Designing a minibinder against SdpR

The target is the transcriptional repressor SdpR from Actinomycetes, or possibly one domain of it: MDGARAIADPVRREILALVRTSPLPAGTIAAHFSISRPAVSKHLRVLIECGVVEATSAGRQRIYSLRTEPLVDVAAYLERLLSPSLAMHLDALETEVARARRERRAEPASVSIIEGESA

The starting minibinder is: QSIYDYLKEGLKDAGYSDEMADTIAERAKTSPFAAIEGMVMVFDDNVDIPEELLKAGKEVLEEYKNSPFADPELKKEYIEHFEELIKEHEEKNQ

Predicted structure:
Amino acid sequence: MDGARAIADPVRREILALVRTSPLPAGTIAAHFSISRPAVSKHLRVLIECGVVEATSAGRQRIYSLRTEPLVDVAAYLERLLSPSLAMHLDALETEVARARRERRAEPASVSIIEGESA
Amino acid sequence: QSIYDYLKEGLKDAGYSDEMADTIAERAKTSPFAAIEGMVMVFDDNVDIPEELLKAGKEVLEEYKNSPFADPELKKEYIEHFEELIKEHEEKNQ
């Protein structure tokens, strides 16, 4: 199972956003959705199978927390798809070195998205 | 102790407030759906289920199976999921 399957479904993407803030029990997660409790639990099972969610114990309570490792490969793959070809990257890098003498250039905006949600 | 007392205690063990546990347990007395929904919450959220609560859950499942319900897909979802939860907890005891 890979990170692409984890993020393919909008319910699963929202679950990941919730547990990113803090580890949560399934009941707290389910309260954010209108779909049935069993449907939320099935999504959690998929996320556990994909390795992006981990279920652990807090005393007698089961909690779910985010694991980002399987998402790193997906992010790298997507970055390659969105980037210019290798030749265009080499041209862009050479141009960037020349421009760095006069001005500063921001990192690509995609990495700053962690702080915001577009819906 | 009644089925609803076990449900209430299970909800408190799962981290729900006393007020929420009381509300769910009270609704379960008049609604087979509320009863199975509450049991699913308990079984999903607790790592261990005491034997008395497991027995209470099986009773709730049987009553829910025999109850009329307008949404057969939702009923099937709850029955199947709760049967899986019961099996998981029984297997942990082996």
């Amino acid at each position: 199972m890979d990170g692409a399957r984890a993020i393919a479904d909008p319910v699963r993407r929202e679950i990941l956003a919730l547990v990113r803030t803090s580890p949560l029990p399934a009941g707290t997660i389910a309260a954010h959705f209108s779909i049935s409790r069993p449907a939320v639990s099935k999504h959690l099972r998929v996320l556990i199978e994909c390795g992006v969610v981990e279920a652990t114990s807090a005393g007698r309570q089961r909690i779910y927390s985010l694991r980002t490792e399987p998402l790193v490969d997906v992010a790298a793959y997507l970055e390659r798809l969105l980037s210019p070809s290798l030749a265009m990257h080499l041209d862009a890098l050479e141009t960037e070195v020349a421009r760095a003498r006069r001005e500063r250039r921001a990192e690509p905006a995609s990495v700053s998205i962690i702080e915001g949600e577009s819906a | 102790q009644s089925i609803y007392d076990y449900l209430k205690e299970g909800l408190k063990d799962a981290g729900y407030s006393d007020e929420m546990a009381d509300t769910i347990a009270e609704r379960a007395k008049t609604s087979p759906f509320a009863a199975i929904e509450g049991m699913v919450m308990v079984f999903d959220d607790n790592v261990d289920i005491p034997e008395e609560l497991l027995k209470a859950g099986k009773e709730v499942l049987e009553e829910y199976k025999n109850s009329p319900f307008a949404d057969p897909e939702l009923k099937k979802e709850y029955i199947e999921h709760f049967e899986e939860l019961i099996k998981e907890h029984e297997e942990k005891n082996q």

All structures and changes in binding described here are computed predictions, and none has been confirmed by measurement.

Mutant 1. Does changing the binder's tyrosine 16 to methionine and leucine 85 to arginine help or hurt? Prediction: It hurts, so the starting sequence remains the working design, the one on which the next mutant is built. Tyr16, in a loop, only grazes the target's Gly27 and Arg37, and Leu85 in helix 5 has no steady contact. The mutant cannot be placed reliably on the target, and these sparse contacts do not explain why.

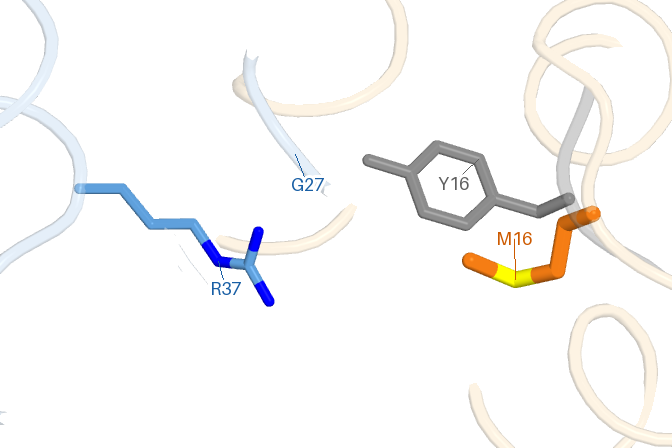
Tyrosine 16 to methionine, with the old side chain in gray, the new one in orange and the target's Gly27 and Arg37 in blue. Dashes in these pictures mark polar contacts in a single prediction; a bond that most other predictions lack is treated as absent in the text.

Mutant 2. Is histidine 81 to aspartate a favourable change for binding the target? Prediction: No, unfavourable. His81 in helix 5 rests against the target's Pro38, and with aspartate the binder's placement becomes uncertain. Losing the ring's packing may matter in this particular sequence context.

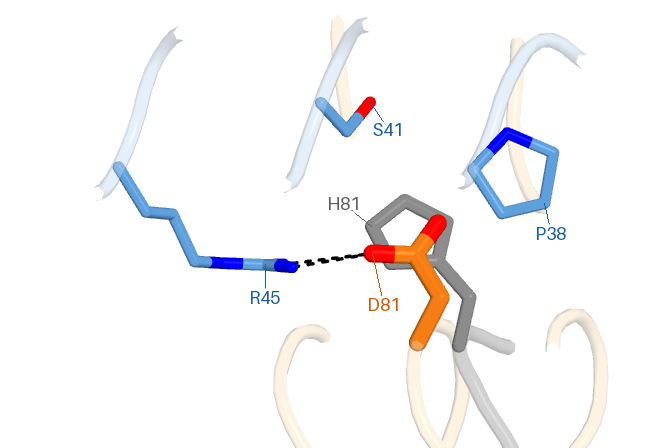
Histidine 81 to aspartate, with the target's Pro38, Ser41 and Arg45.

Mutant 3. Is the binder worse than the working design after changing tyrosine 16 to arginine? Prediction: No, it binds about the same, and the substitution is not kept. Arginine puts a positive charge near the target's Arg37, while binder His81 gains a hydrogen bond to target Ser41. The two effects may offset each other.

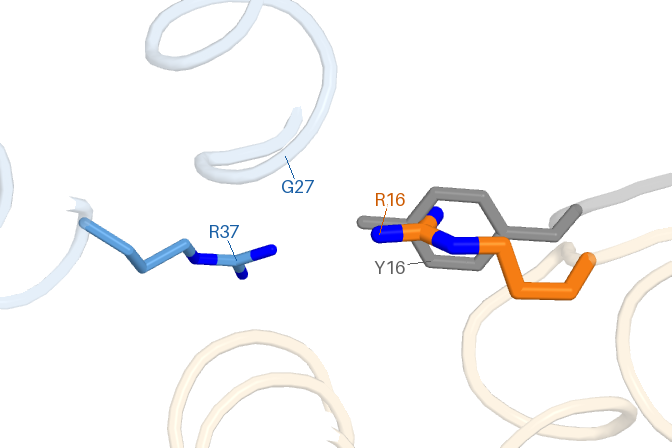
Tyrosine 16 to arginine, with the target's Gly27 and Arg37.

Mutant 4. Do aspartate 45 to asparagine, glutamate 77 to phenylalanine and histidine 81 to lysine together help or hurt? Prediction: They hurt badly. Asp45 in helix 3 forms a salt bridge with target Arg37 and hydrogen bonds with the backbone of target Gly27 and Arg62. In helix 5, Glu77 hydrogen-bonds to target Ser36 and, like His81, lies against target Pro38. No dependable complex emerges. Removing two acids and adding a base probably suits this arginine-rich surface poorly, though no single substitution can be blamed.

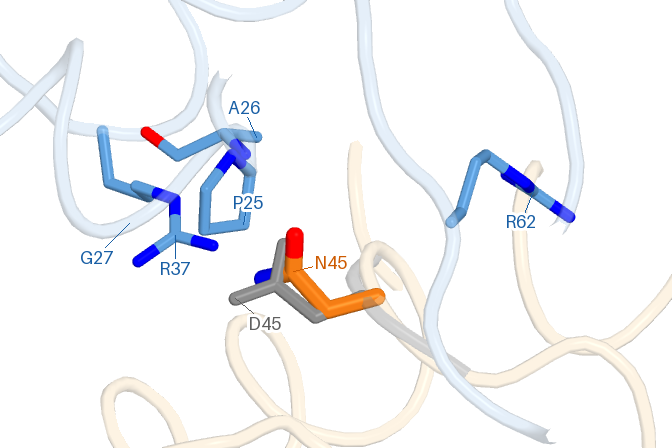
Aspartate 45 to asparagine, overlaid on the earlier design's pose, with the target's Gly27, Arg37 and Arg62.

Mutant 5. Is aspartate 44 to threonine, with proline 50 to arginine, a favourable change? Prediction: No, unfavourable. Asp44 in helix 3 makes a salt bridge to the target's Arg37, a hydrogen bond to its Ser41 and a backbone hydrogen bond to its Arg62. The binder's loop residue Pro50 just brushes target Arg60. The mutant's position is unresolved, and either the lost acid or the added positive charge could be responsible.

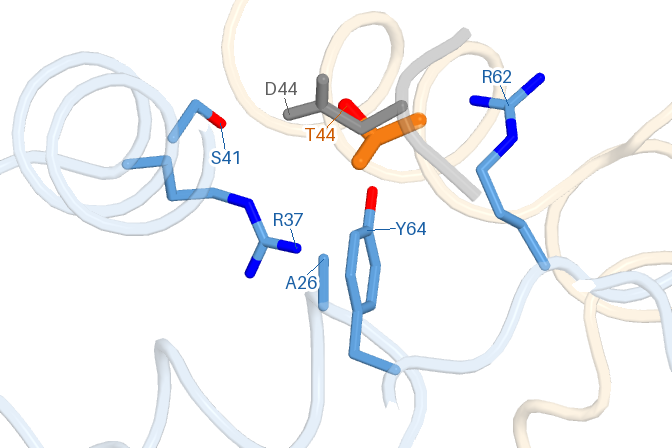
Aspartate 44 to threonine, with the target's Arg37, Ser41 and Arg62.

Mutant 6. Is the binder worse after changing tyrosine 16 to phenylalanine and phenylalanine 43 to glutamine? Prediction: Yes, it binds far worse. Tyr16 makes only glancing contact with the target, as does Phe43 in helix 3, near target Arg62. The mutant has no trustworthy docked arrangement, and such light contacts do not account for so large a loss.

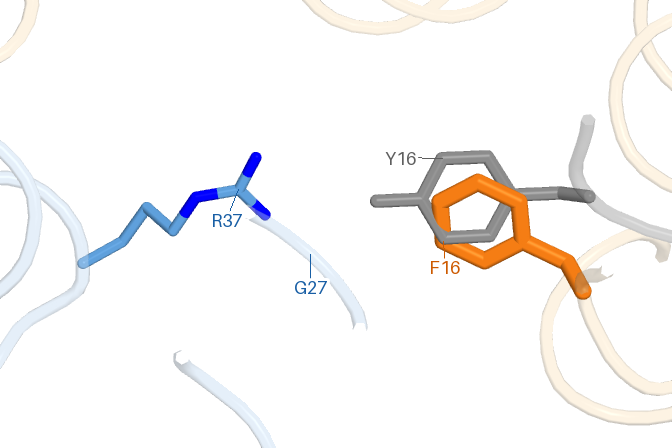
Tyrosine 16 to phenylalanine, overlaid on the earlier design's pose, with the target's Gly27 and Arg37.

Mutant 7. Does aspartate 44 to asparagine help or hurt? Prediction: It hurts, and the binding geometry becomes unclear. Asparagine is about the size of aspartate and can still form hydrogen bonds, but it cannot make the salt bridge to target Arg37. This lone substitution therefore suggests that the negative charge itself matters.

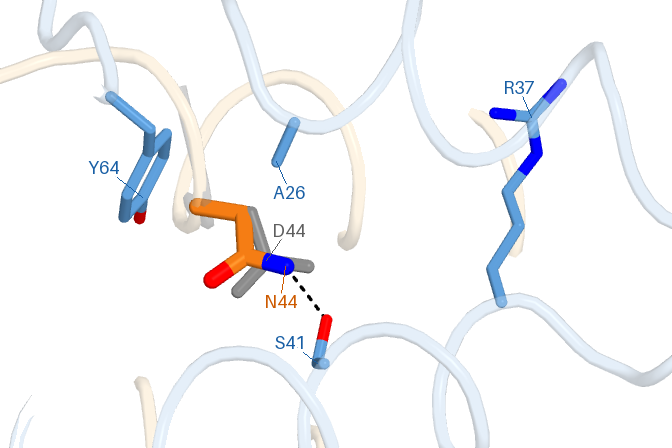
Aspartate 44 to asparagine, with the target's Ala26, Arg37 and Ser41.

Mutant 8. Is it favourable to combine methionine 41 to aspartate, aspartate 45 to lysine and histidine 81 to leucine? Prediction: No, strongly unfavourable. In the working design, Met41 in helix 3 leans on target Arg37, Asp45 pairs with that arginine's charge, and His81 meets target Pro38. The mutant cannot be docked with confidence. Repulsion between the new lysine and Arg37 is plausible, but the three effects cannot be separated.

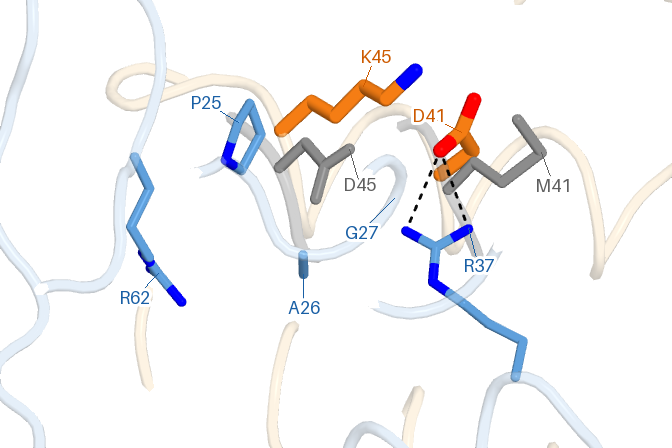
Aspartate 45 to lysine and methionine 41 to aspartate, with the target's Gly27, Arg37 and Arg62.

Mutant 9. Is the binder worse after changing glutamate 84 to tryptophan? Prediction: No, it binds better, and this mutant becomes the working design. Position 84 in helix 5 trades a salt bridge with target Arg45 for packing against it. A broad aromatic ring is a good partner for arginine, which may explain the gain. Meanwhile, binder Glu88 switches its salt bridge from target Arg45 to Arg62, binder His81 gains a hydrogen bond to target Ser41, and binder Asp44 loses its backbone bond to Arg62.

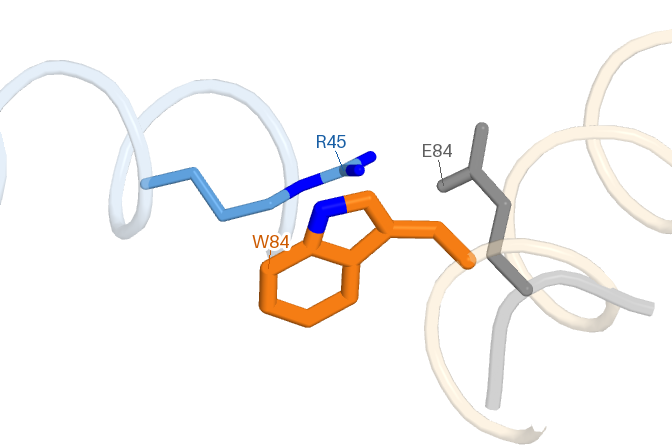
Glutamate 84 to tryptophan, with the target's Arg45.

Mutant 10. Do aspartate 44 to methionine, tyrosine 78 to leucine and leucine 85 to lysine help or hurt? Prediction: They hurt greatly, leaving no reliable model of the complex. Methionine cannot reproduce Asp44's polar bonds to target Arg37 and Ser41. In helix 5, Tyr78 gives up the ring that sits on target Pro38, and lysine replaces a leucine that skims the positively charged target Arg62. Any of these could contribute.

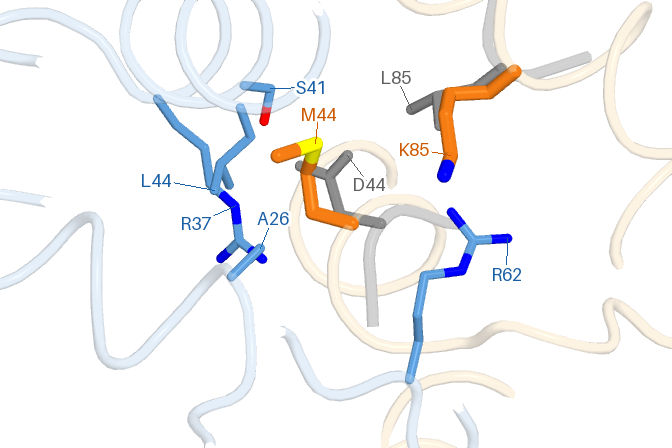
Aspartate 44 to methionine and leucine 85 to lysine, overlaid on the earlier design's pose, with the target's Arg37, Ser41 and Arg62.

Mutant 11. Is aspartate 44 to histidine a favourable change? Prediction: No, highly unfavourable. A bulkier, mostly neutral ring replaces the carboxylate that engages target Arg37 and Ser41. The new contacts are too uncertain to read, but loss of the salt bridge is a likely cause.

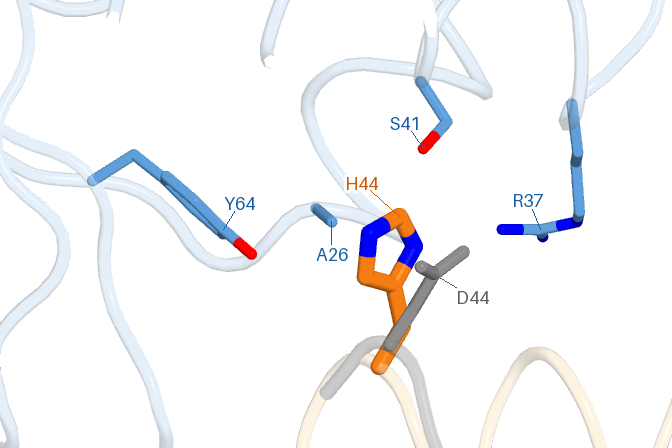
Aspartate 44 to histidine, with the target's Ala26, Arg37 and Ser41.

Mutant 12. Is the binder worse after changing aspartate 44 to glutamate? Prediction: No, it binds better, and Glu44 joins Trp84 in the working design. Glutamate keeps the salt bridge to target Arg37 and the hydrogen bond to target Ser41, and it also packs against target Ala26. Its extra methylene group seems to add useful reach while preserving the charge, even though binder Asp45 loses a hydrogen bond to the Ala26 backbone.

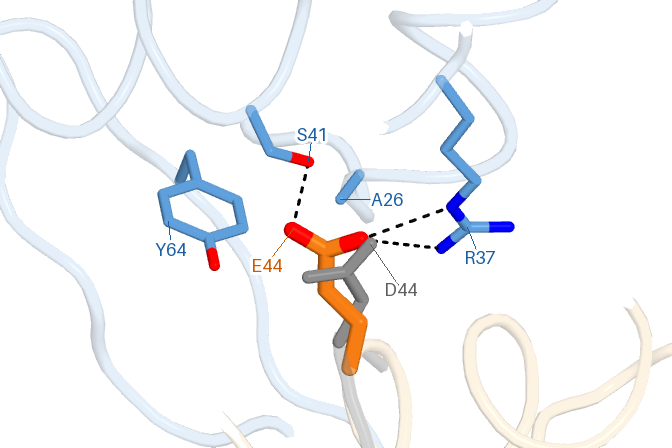
Aspartate 44 to glutamate, with the target's Ala26, Arg37 and Ser41.

Mutant 13. Does glutamate 44 to lysine help or hurt? Prediction: It hurts severely. Glu44 engages the target's Ala26, Arg37 and Ser41, whereas the lysine mutant has no well-defined placement. Reversing the charge probably turns attraction to Arg37 into repulsion, so a long side chain alone appears insufficient.

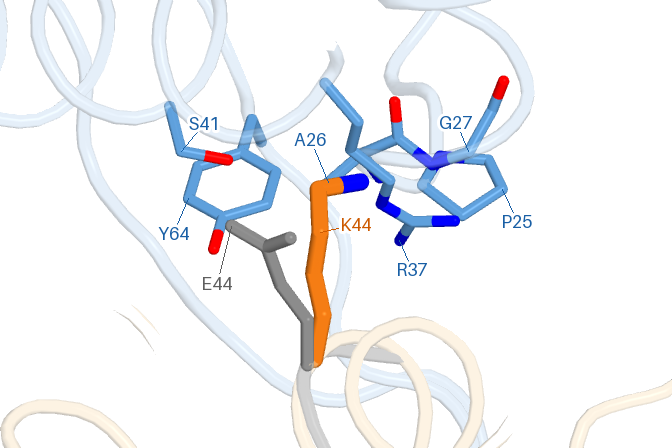
Glutamate 44 to lysine, overlaid on the earlier design's pose, with the target's Ala26, Arg37 and Ser41.

Mutant 14. Is histidine 81 to isoleucine a favourable change? Prediction: No, unfavourable. By now His81 packs against the target's Pro38 and Ser41 and hydrogen-bonds to its Ser41 and Arg45. Isoleucine preserves the packing but loses both bonds, suggesting that polar contact is valuable here. New hydrogen bonds involving backbone atoms, from binder Glu44 to target Tyr64 and binder Asp45 to target Ala26, apparently do not compensate.

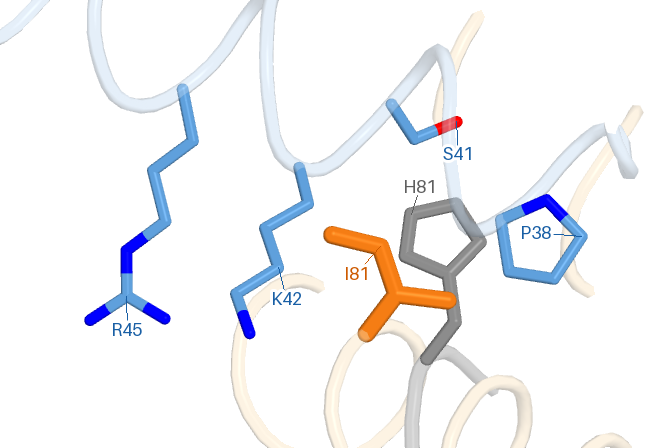
Histidine 81 to isoleucine, with the target's Pro38, Ser41 and Arg45.

Mutant 15. Is the binder worse after changing leucine 74 to glutamate? Prediction: Yes, it binds worse. Leu74 in helix 5 lightly touches target Ser36, and glutamate finds no lasting partner on the target. The contacts offer little explanation, but extra negative charge is evidently not favoured everywhere.

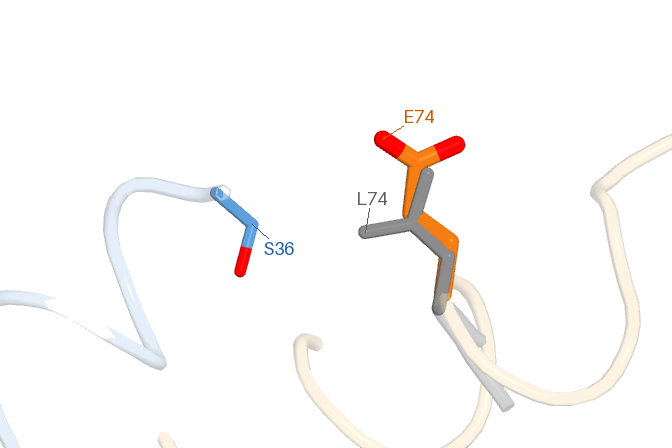
Leucine 74 to glutamate, with the target's Ser36.

Mutant 16. Do phenylalanine 69 to aspartate and histidine 81 to aspartate help or hurt? Prediction: They help, and both are carried forward. Loop position 69 has no steady target contact before or after. Asp81 stays against target Pro38 and replaces histidine's hydrogen bonds with a salt bridge to target Arg45, while binder Glu80 gains one to target Lys42. The same substitution at 81 is unfavourable in mutant 2, so its effect may depend on Trp84, Glu44 or Asp69. Neither new aspartate can be credited alone.

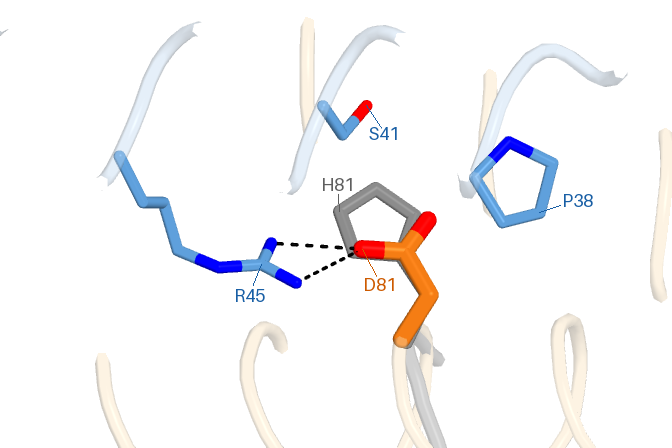
Histidine 81 to aspartate, with the target's Pro38, Ser41 and Arg45.

Mutant 17. Is it favourable to combine glutamate 52 to lysine, lysine 92 to alanine and asparagine 93 to lysine? Prediction: Yes, favourable, and all three enter the working design. Positions 52 in helix 4 and 93 in helix 5 make no stable target contact in either form. Ala92, also in helix 5, removes a positive charge close to target Arg62, which may relieve repulsion, although it is not tested alone. Binder Phe43 and Glu44 gain backbone hydrogen bonds to that arginine, and binder Asp48 gains a salt bridge to target Arg60. The bridge from binder Glu80 to target Lys42 is lost.

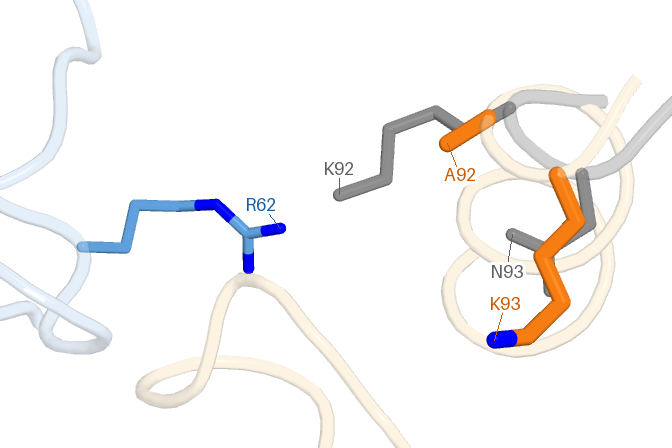
Lysine 92 to alanine and asparagine 93 to lysine, with the target's Arg62.

Mutant 18. Is the binder worse after changing glutamate 44 to tyrosine, aspartate 45 to asparagine and asparagine 46 to aspartate? Prediction: Yes, it binds far worse, with no convincing fit to the target. Both acids that pair with target Arg37 disappear, which probably contributes. The new acid falls at a loop position that previously only grazes target Arg60 and Arg62, and it does not appear to replace them.

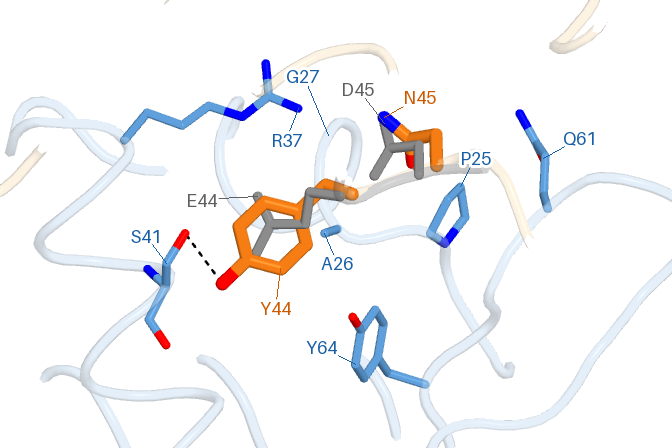
Glutamate 44 to tyrosine and aspartate 45 to asparagine, with the target's Ala26, Arg37 and Ser41.

Mutant 19. Does glutamate 44 to tyrosine alone help or hurt? Prediction: It hurts greatly, and the working design stands. Tyrosine still lies against target Ala26 and hydrogen-bonds to target Ser41, but the salt bridge to target Arg37 is gone. Binder Asp45 and Tyr16 also lose their bonds to Arg37, and positions 43 and 44 lose their backbone bonds to target Arg62. Binder Val47 and Asp81 gain contacts with target Gln61 and Ser41, respectively, but these seem a poor exchange for the network around Arg37.

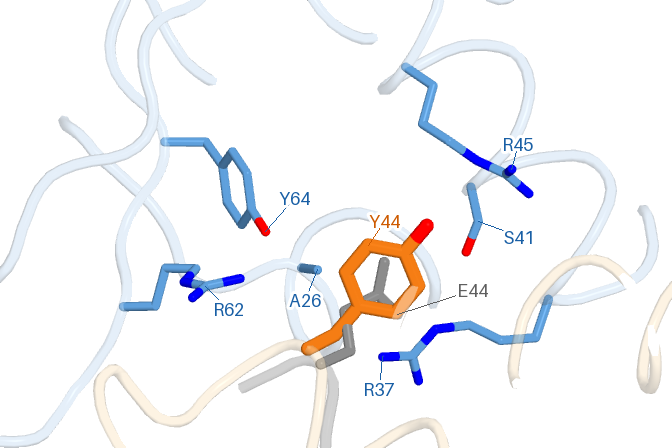
Glutamate 44 to tyrosine, with the target's Ala26, Arg37, Ser41 and Arg62.

The best design overall is mutant 17, which is predicted to bind far better than the start and has a confidently modelled interface. It carries Glu44, Lys52, Asp69, Asp81, Trp84, Ala92 and Lys93.

Its sequence is: QSIYDYLKEGLKDAGYSDEMADTIAERAKTSPFAAIEGMVMVFEDNVDIPEKLLKAGKEVLEEYKNSPDADPELKKEYIEDFEWLIKEHEEAKQ

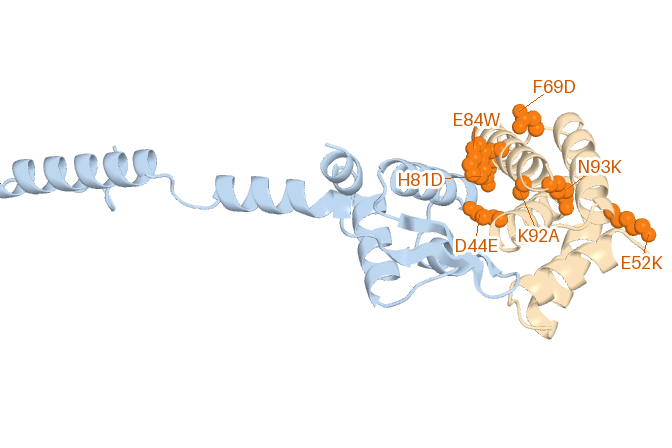
The whole final complex, with the target in pale blue, the binder in pale orange and the side chains that differ from the start as orange spheres.

The predictions favour a binder that meets SdpR's arginines with well-placed acids and supporting packing. In helix 3, position 44 needs a negative charge, with glutamate preferred to aspartate. It engages target Arg37 together with the binder's Asp45, Met41 and Tyr16. The binder's Asp13 and Asp48 pair with target Arg60, while its nonpolar Val47 fits against target Ser57, Arg60 and Arg62, although these three binder positions are never varied.

In helix 5, the predictions favour tryptophan at 84 against target Arg45, and a polar residue at 81 that can bond to the same arginine, with aspartate favoured only alongside the other substitutions. Binder Glu77 and Tyr78 cover target Pro38, and binder Glu88 pairs with target Arg62, near which a small neutral residue at binder position 92 appears suitable. Above all, the predictions argue against neutral or positive side chains at 44. They also disfavour isoleucine at 81 and glutamate at 74 and, on the weaker evidence of combined substitutions, removing the acid at 45 or the ring at 43.